User: The target is a large polyvalent protein associated domain-containing protein from Finegoldia.

Target sequence: MPIYYIHNKEIKGRKTMTETLELKDIAKLMKKEMKIKYPDIKISAKTKNGFIWVTLFLKEEDYRAFDYYELSDKDKRFVINKLDIGCIEHNLDRIRGYLSEASVLNQKGQEIVDSINIFLEQYNYDNSDVMRDYFDFGFASNIDYEFV

Starting binder: SQEQEILAFVAEYAALQVEARRQGASREVQQLIKRVYKGRFRRRFPDVDVDIFHMLGHAMLRAQ

In silico complex, binder last:
């Protein structure tokens, strides 16, 4: 079965649970609330395919993790071993390169992402009724960012 | 098929996120995994909408 058809069918099923009428309102409410909390941050929110697609536009100097010093030794080891940077006699310059290249958020930036997730989840219900043999999921979201 | 390759790619990503969460990796590492795989996805499948990566990743991680 083609990936496209399977994914569209799943999204359409969730969409027919009246979430389409609420998604645009939820996204608008989220943007209003985040503008109050973070007045200097531009936030884009679009609704498509049963998702709310959020993009944060963040000042790099304020929100980017600049080096591996912000990672614990355990996290550094995970990165070295699992992200194909080569279990390289633990080349710190390569870890620093991956962090810089991937443009990872620092904790301040991650807190904004968390705030958006918390806000969106208050409107996202799991109305699964096992007695009626169906699952009712509200919506999904994806939060991404661009450094400006 | 390209579809099978995409599914395998996203499954690898999802498995890595599951392992990271099981090991207690920080949110920064989880974000790094996502950004690295997003970049790899775009390079390997340049004709495919990157939203496919995000939607499939979400579905696979939810199934865990």
């Amino acid at each position: 079965m083609p990936i496209y058809y399977i994914h569209n069918k799943e999204i359409k099923g969730r969409k027919t649970m009246t979430e389409t009428l609420e998604l645009k309102d939820i996204a608008k409410l989220m943007k209003k609330e985040m503008k109050i909390k973070y007045p200097d941050i531009k936030i884009s929110a679009k609704t498509k395919n049963g998702f709310i697609w959020v993009t944060l536009f963040l000042k790099e100097e304020d929100y980017r993790a600049f080096d591996y010093y912000e990672l614990s030794d355990k996290d550094k080891r995970f990165v070295i071993n699992k992200l194909d940077i080569g279990c390289i006699e633990h080349n710190l310059d390569r870890i620093r390169g991956y962090l810089s290249e991937a443009s990872v958020l620092n904790q301040k930036g991650q807190e904004i992402v968390d705030s958006i997730n918390i806000f969106l989840e208050q409107y996202n219900y799991d109305n699964s009724d096992v007695m009626r043999d169906y699952f009712d999921f509200g919506f999904a979201s994806n939060i991404d960012y661009e450094f400006v | 098929s390209q579809e099978q390759e995409i599914l395998a790619f996203v499954a690898e990503y999802a498995a890595l996120q599951v392992e990271a969460r099981r090991q207690g990796a920080s949110r920064e590492v989880q974000q790094l995994i996502k950004r690295v795989y997003k970049g790899r996805f775009r390079r390997r499948f340049p004709d495919v909408d990157v939203d496919i990566f995000h939607m499939l990743g979400h579905a696979m991680l939810r199934a865990q």

Advisor: All structures and effects discussed here are computed predictions, not measurements.

User: In the binder's second helix, Val29 packs on target Asp75, Phe78 and Val79, and Val36 on Tyr98. Good or bad for predicted binding: Val29→Tyr with Val36→Leu?

Advisor: Bad. Tyr29 meets target Phe78 and Lys82, and Leu36 adds Glu101, but the binder shifts, pulling its Leu16 and Ala20 off Phe78. The extra bulk may not fit. The starting design remains the reference.

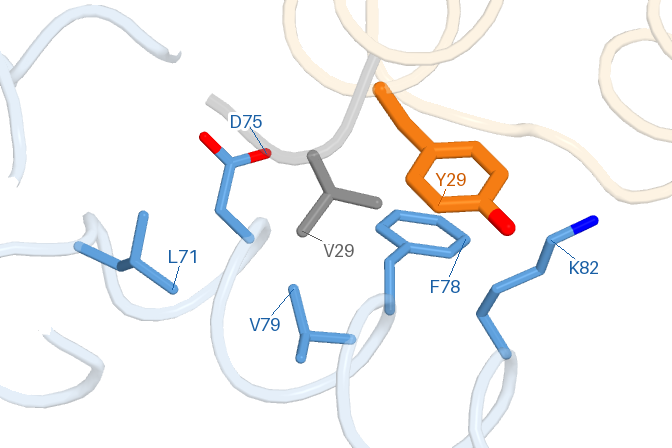
Val29→Tyr near target Asp75, Phe78 and Lys82, with the old side chain gray, the new orange and the target blue. These views use one predicted model apiece and draw its polar contacts as dashes; the text goes by what most predictions agree on, which may be fewer bonds.

User: First-helix Leu16 rests on target Phe78 and Lys82, while second-helix Arg40 hydrogen-bonds to Leu83's backbone. What do Leu16→Val and Arg40→Phe do to modelled affinity?

Advisor: They reduce it sharply, leaving no reliable placement. Valine has less reach and phenylalanine cannot form that bond, so either could be responsible.

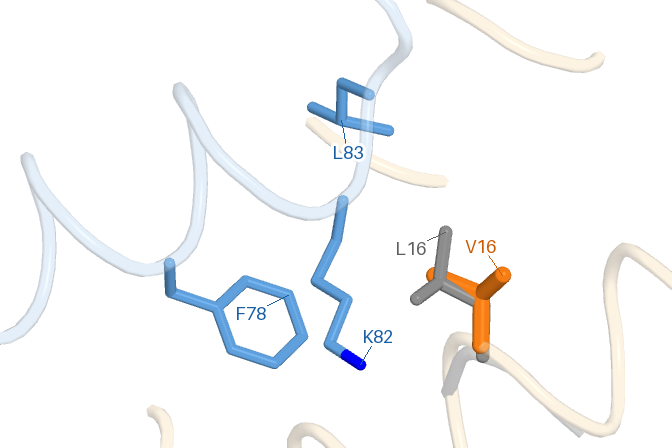
Leu16→Val overlaid on the reference pose, near target Phe78, Lys82 and Leu83.

User: First-helix Glu19 grazes target Phe78, and third-helix Arg62 grazes Phe137. Would Glu19→Leu with Arg62→Phe change predicted binding?

Advisor: Yes, it is much weaker. Leu19 gains packing on target Phe78 and Lys82, while Phe62 stays peripheral. Binder Gln23 leaves Phe78 and Arg40 loses its backbone bond, though these losses hardly explain so large a drop.

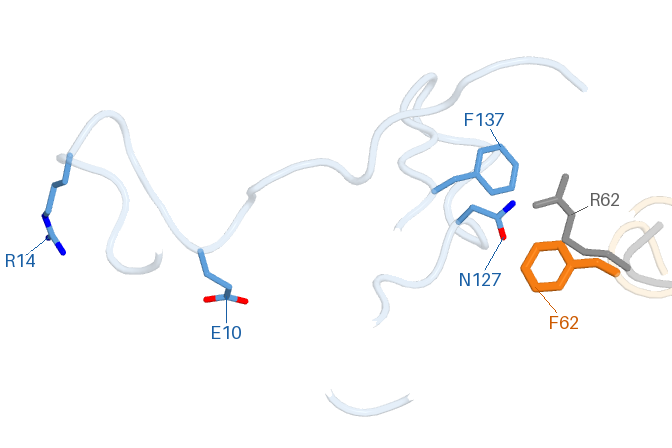
Arg62→Phe near target Arg14, Asn127 and Phe137.

User: Second-helix Lys34 hydrogen-bonds to target Asn142, and third-helix His58 lies against Phe51 and Ala140. Are Lys34→Ser and His58→Val good or bad in the model?

Advisor: Very bad, with no dependable binding position. Both replacements are shorter and probably fall short of the target's strands.

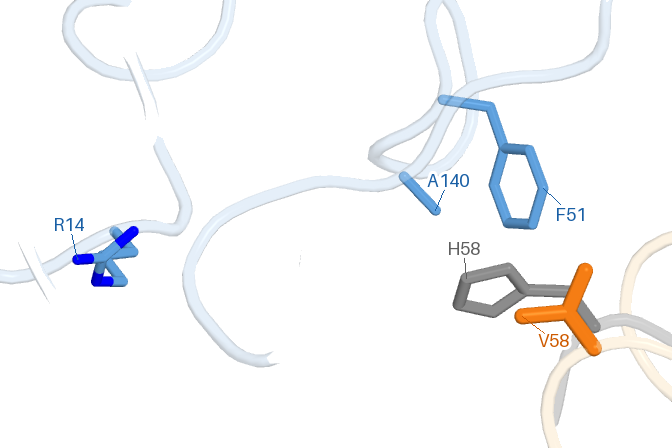
His58→Val near target Arg14, Phe51 and Ala140.

User: Loop residue Ser26 hydrogen-bonds to target Asp75 through backbone and side chain, and second-helix Lys38 forms a salt bridge with Asp144. How do Ser26→Arg and Lys38→His affect expected affinity?

Advisor: They lower it greatly, and the docking becomes uncertain. Arginine may not fit where serine does, and mostly neutral histidine is a poor substitute in a salt bridge.

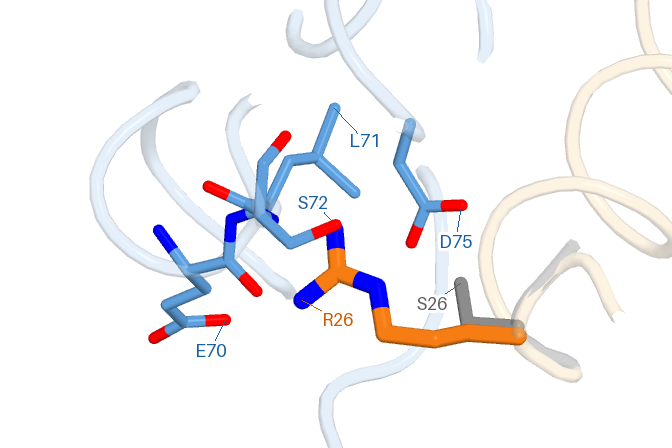
Ser26→Arg overlaid on the reference pose, near target Glu70, Leu71 and Asp75.

User: Ala25 in the loop just brushes target Asp75, and second-helix Arg44 has no lasting contact. Would Ala25→Ile with Arg44→Gln bind any differently?

Advisor: Yes, more strongly, by prediction. Ile25 packs on target Lys74, Asp75 and Phe78, while Gln44 stays clear. Added nonpolar surface against that helix is a plausible cause, though neither mutation is tested alone. This mutant becomes the reference.

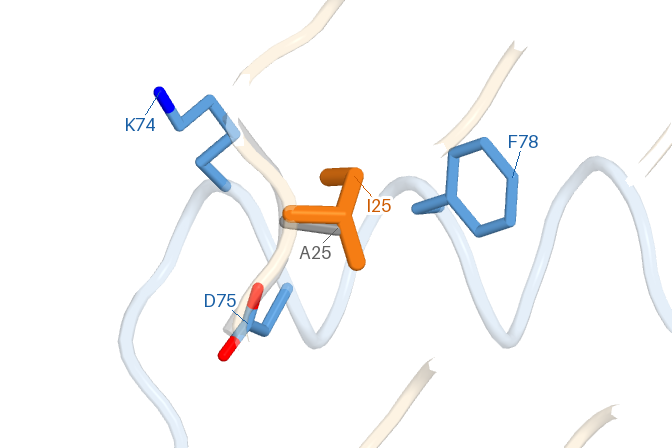
Ala25→Ile near target Lys74, Asp75 and Phe78.

User: In the second helix, Glu28 skims target Val104 and Leu105, and Tyr37 skims Leu83. Good or bad for computed binding: Glu28→Asp with Tyr37→Leu?

Advisor: Bad. Both new residues remain marginal, while binder Leu16 loses target Phe78 and Lys82, and binder Gln31 loses Leu105. The smaller side chains may alter how the helices sit.

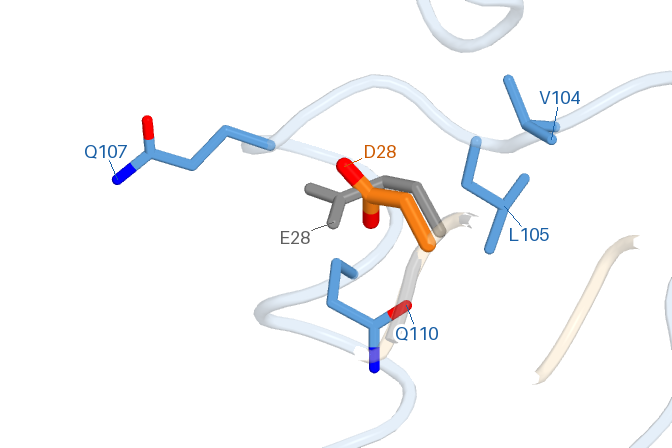
Glu28→Asp near target Val104, Leu105 and Gln110.

User: Neither second-helix Arg42 nor third-helix Ile52 touches the target consistently. What do Arg42→Lys and Ile52→Val do to predicted affinity?

Advisor: They leave it about the same. Both are conservative swaps that stay off the interface, and the reference stands.

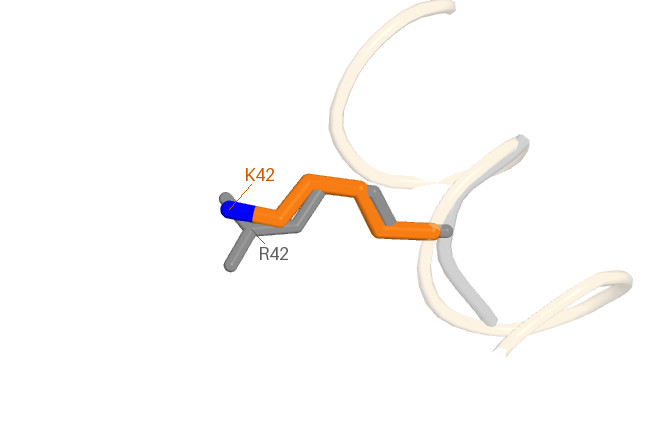
Arg42→Lys, with no target residue near enough to draw.

User: Loop residue Ile25 sits against target Lys74, Asp75 and Phe78. Would Ile25→Met make a difference in the model?

Advisor: Essentially none. Met25 keeps target Lys74 and Phe78 but drops Asp75, while binder Val29 regains a contact with Phe78. Either sizeable nonpolar residue seems to serve, and Ile25 stays.

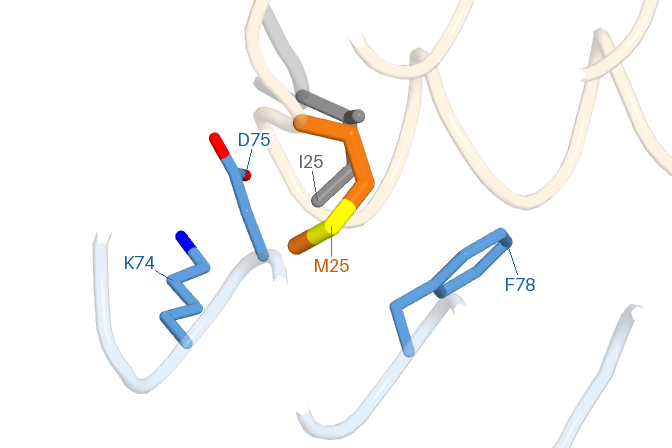
Ile25→Met near target Lys74, Asp75 and Phe78.

User: First-helix Gln23 has a backbone hydrogen bond to target Lys74 and packs on Phe78. Second-helix Gln31 touches Leu105 and Tyr145. Are Gln23→Arg and Gln31→Glu good or bad?

Advisor: Bad for predicted binding. Arg23 keeps both contacts but brings positive charge near target Lys82, and Glu31 loses Leu105. Repulsion and lost packing could both contribute.

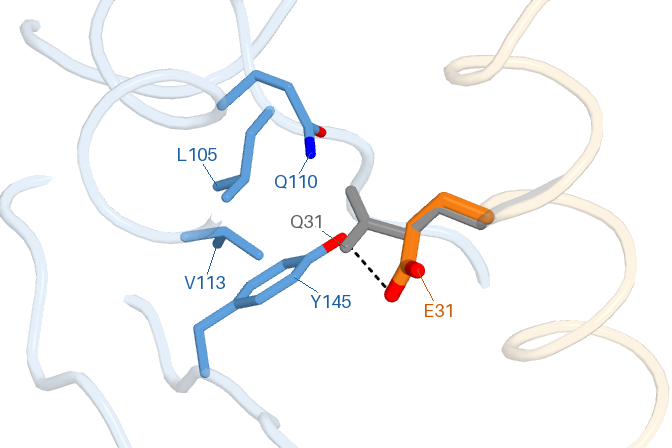
Gln31→Glu near target Leu105, Gln110 and Tyr145.

User: Glu28, early in the second helix, makes only glancing contact with target Val104 and Leu105. What does Glu28→Leu do to modelled affinity?

Advisor: It raises it. Leu28 packs on target Leu99 and Val104, although binder Gln31 loses its packing on Tyr145. This nonpolar patch probably suits leucine better than a carboxylate, which is costly to strip of water. This is the new reference.

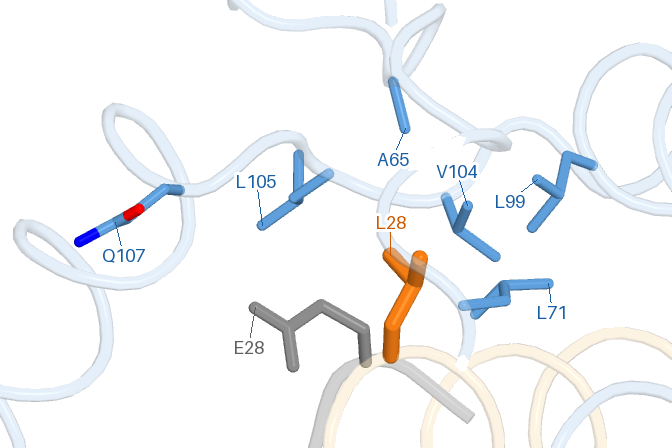
Glu28→Leu near target Leu99, Val104 and Leu105.

User: First-helix Ala20 lies on target Phe78. Second-helix Arg27 touches Gln110 and pairs with Asp114. Would Ala20→Arg with Arg27→Phe alter expected binding?

Advisor: Yes, it is far weaker, with no convincing arrangement. Arginine may crowd target Phe78, and phenylalanine gives up the salt bridge.

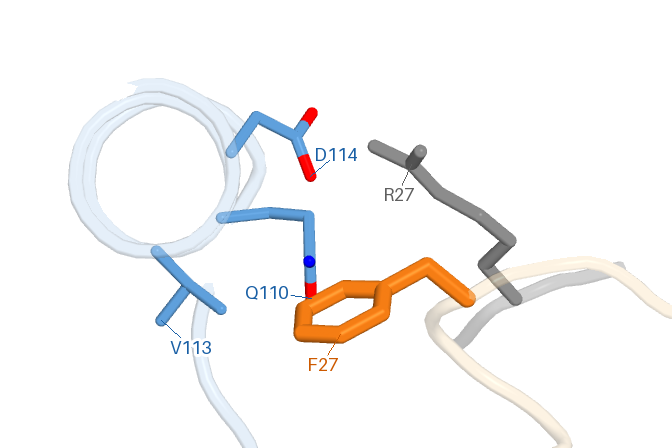
Arg27→Phe overlaid on the reference pose, near target Gln110, Val113 and Asp114.

User: Leu16 packs against target Phe78 and Lys82 from the first helix. Good or bad for predicted binding: Leu16→Gly?

Advisor: Very bad, and the binder finds no trustworthy position. Glycine removes the side chain and tends to destabilize helices. Leucine's reach and helical preference probably both matter, consistent with the earlier valine mutant.

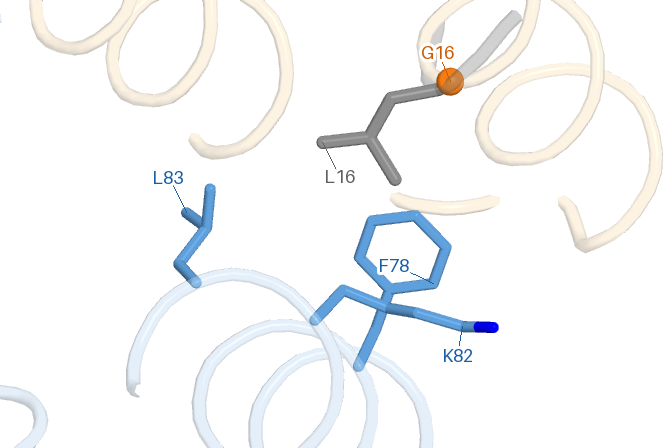
Leu16→Gly overlaid on the reference pose, near target Phe78, Lys82 and Leu83.

User: In the second helix, Gln31 touches target Val104 and hydrogen-bonds to Leu105's backbone, Gln110 and Tyr145. Arg35 bonds to Ala102's backbone, pairs with Asp144 and lies on Tyr145. What do Gln31→Asp and Arg35→Asp do to computed affinity?

Advisor: They leave it roughly unchanged. Asp31 keeps only target Val104, Asp35 bonds to Ser103's backbone, and binder Leu32 loses Val79 and Val104. The contacts don't explain why these losses cost so little. The reference is retained.

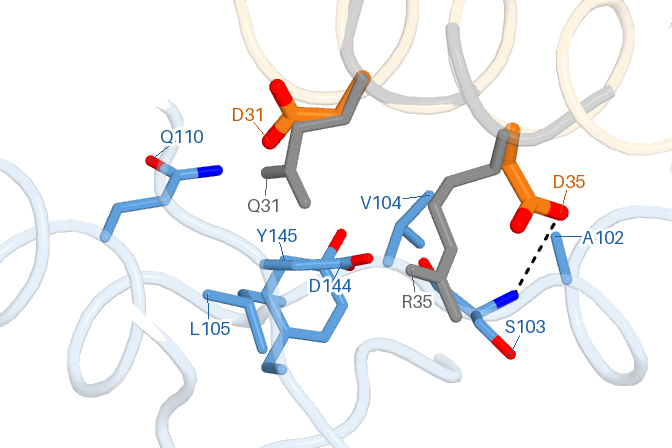
Arg35→Asp and Gln31→Asp near target Ser103, Val104, Asp144 and Tyr145.

User: Gln23 contacts target Lys74 and Phe78, and Gln31 has those same hydrogen bonds. Would Gln23→Met with Gln31→Arg bind differently?

Advisor: Yes, much more weakly in the model. Met23 preserves both contacts, while Arg31 packs on target Leu105 and Val113 without the hydrogen bonds. Aspartate lost them harmlessly, so arginine's bulk or charge, or Met23 itself, is a likelier cause.

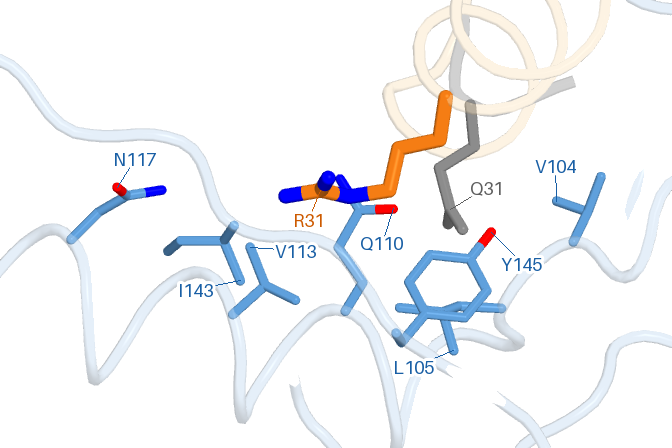
Gln31→Arg near target Leu105, Gln110, Val113 and Tyr145.

User: Next to Gln31 and its bonds to target Leu105, Gln110 and Tyr145, binder Leu32 packs on Val79, Leu83, Tyr98 and Val104. Are Gln31→Thr and Leu32→Asn good or bad?

Advisor: Good for predicted binding. Thr31 hydrogen-bonds to target Gln110. Asn32 bonds to Tyr98 and Leu105's backbone while still touching Val104, and binder Leu28 moves onto Asn106, Gln107 and Gln110. Short polar side chains may suit the hydrogen-bonding groups around this target loop, though the credit cannot be divided. The pair joins the reference.

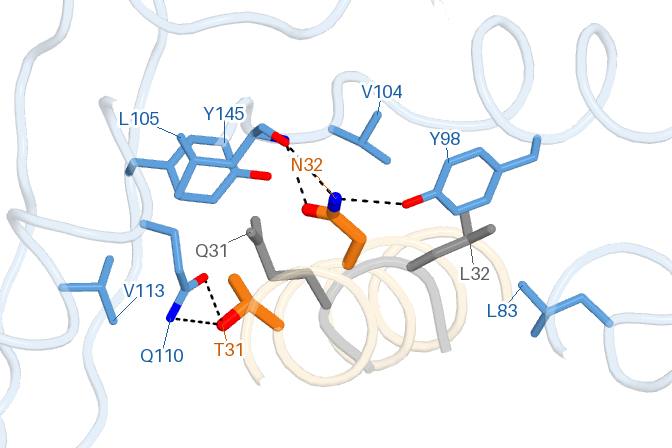
Leu32→Asn and Gln31→Thr near target Tyr98, Val104, Leu105 and Gln110.

User: Gln23 contacts target Lys74 and Phe78, while third-helix His54 packs on Trp53 and hydrogen-bonds to Asn142. What do Gln23→Arg and His54→Phe do to expected affinity?

Advisor: They cut it severely, and no credible complex emerges. Phenylalanine cannot make histidine's hydrogen bond, and Arg23 may again approach target Lys82.

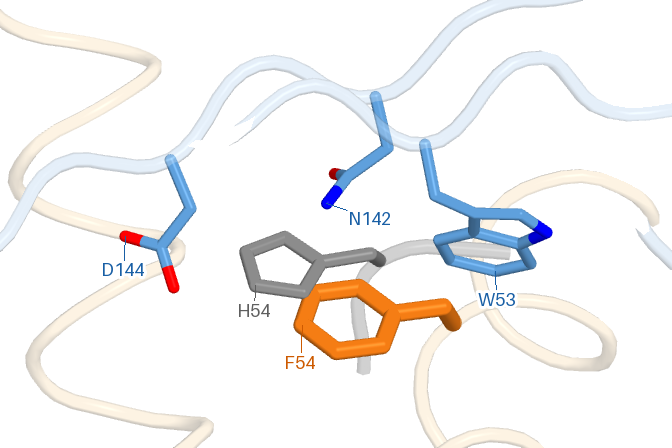
His54→Phe near target Trp53, Asn142 and Asp144.

User: Which design comes out best overall?

Advisor: The one carrying Ala25→Ile, Glu28→Leu, Gln31→Thr, Leu32→Asn and Arg44→Gln. It is predicted to bind far better than the start, with a confidently modelled interface.

Final binder: SQEQEILAFVAEYAALQVEARRQGISRLVQTNIKRVYKGRFRRQFPDVDVDIFHMLGHAMLRAQ

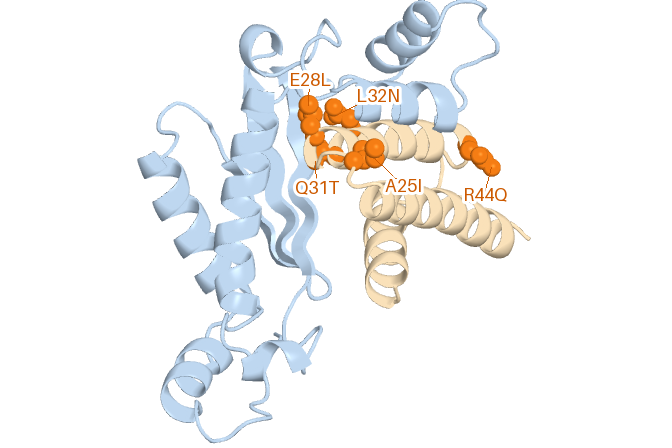
The final complex, with the target pale blue, the binder pale orange and side chains differing from the start as orange spheres.

User: What does this target want from a binder?

Advisor: The predictions favor nonpolar cover for the target helix bearing Phe78: leucine at binder position 16, isoleucine or methionine at 25, and compact Ala20 and Val29, with Ser26 bonding to target Asp75. Near the target loop around Val104, they favor leucine at 28 and the short polar pair Thr31 and Asn32.

Along the target's strands, binder Lys34 and His54 hydrogen-bond to Asn142, while Met55 and His58 cover Phe51. Binder Arg27 and Lys38 pair with target Asp114 and Asp144, and Arg40 and Arg43 with Glu101. Arg35 also meets Asp144 but appears replaceable.

The predictions disfavor shrinking Leu16, enlarging positions 20, 26 or 29, placing positive charge near target Lys82, and removing the polar contacts of binder residues 27, 34, 38 and 54. Apart from Leu16, those cautions rest on paired mutations, so blame for any one position is uncertain.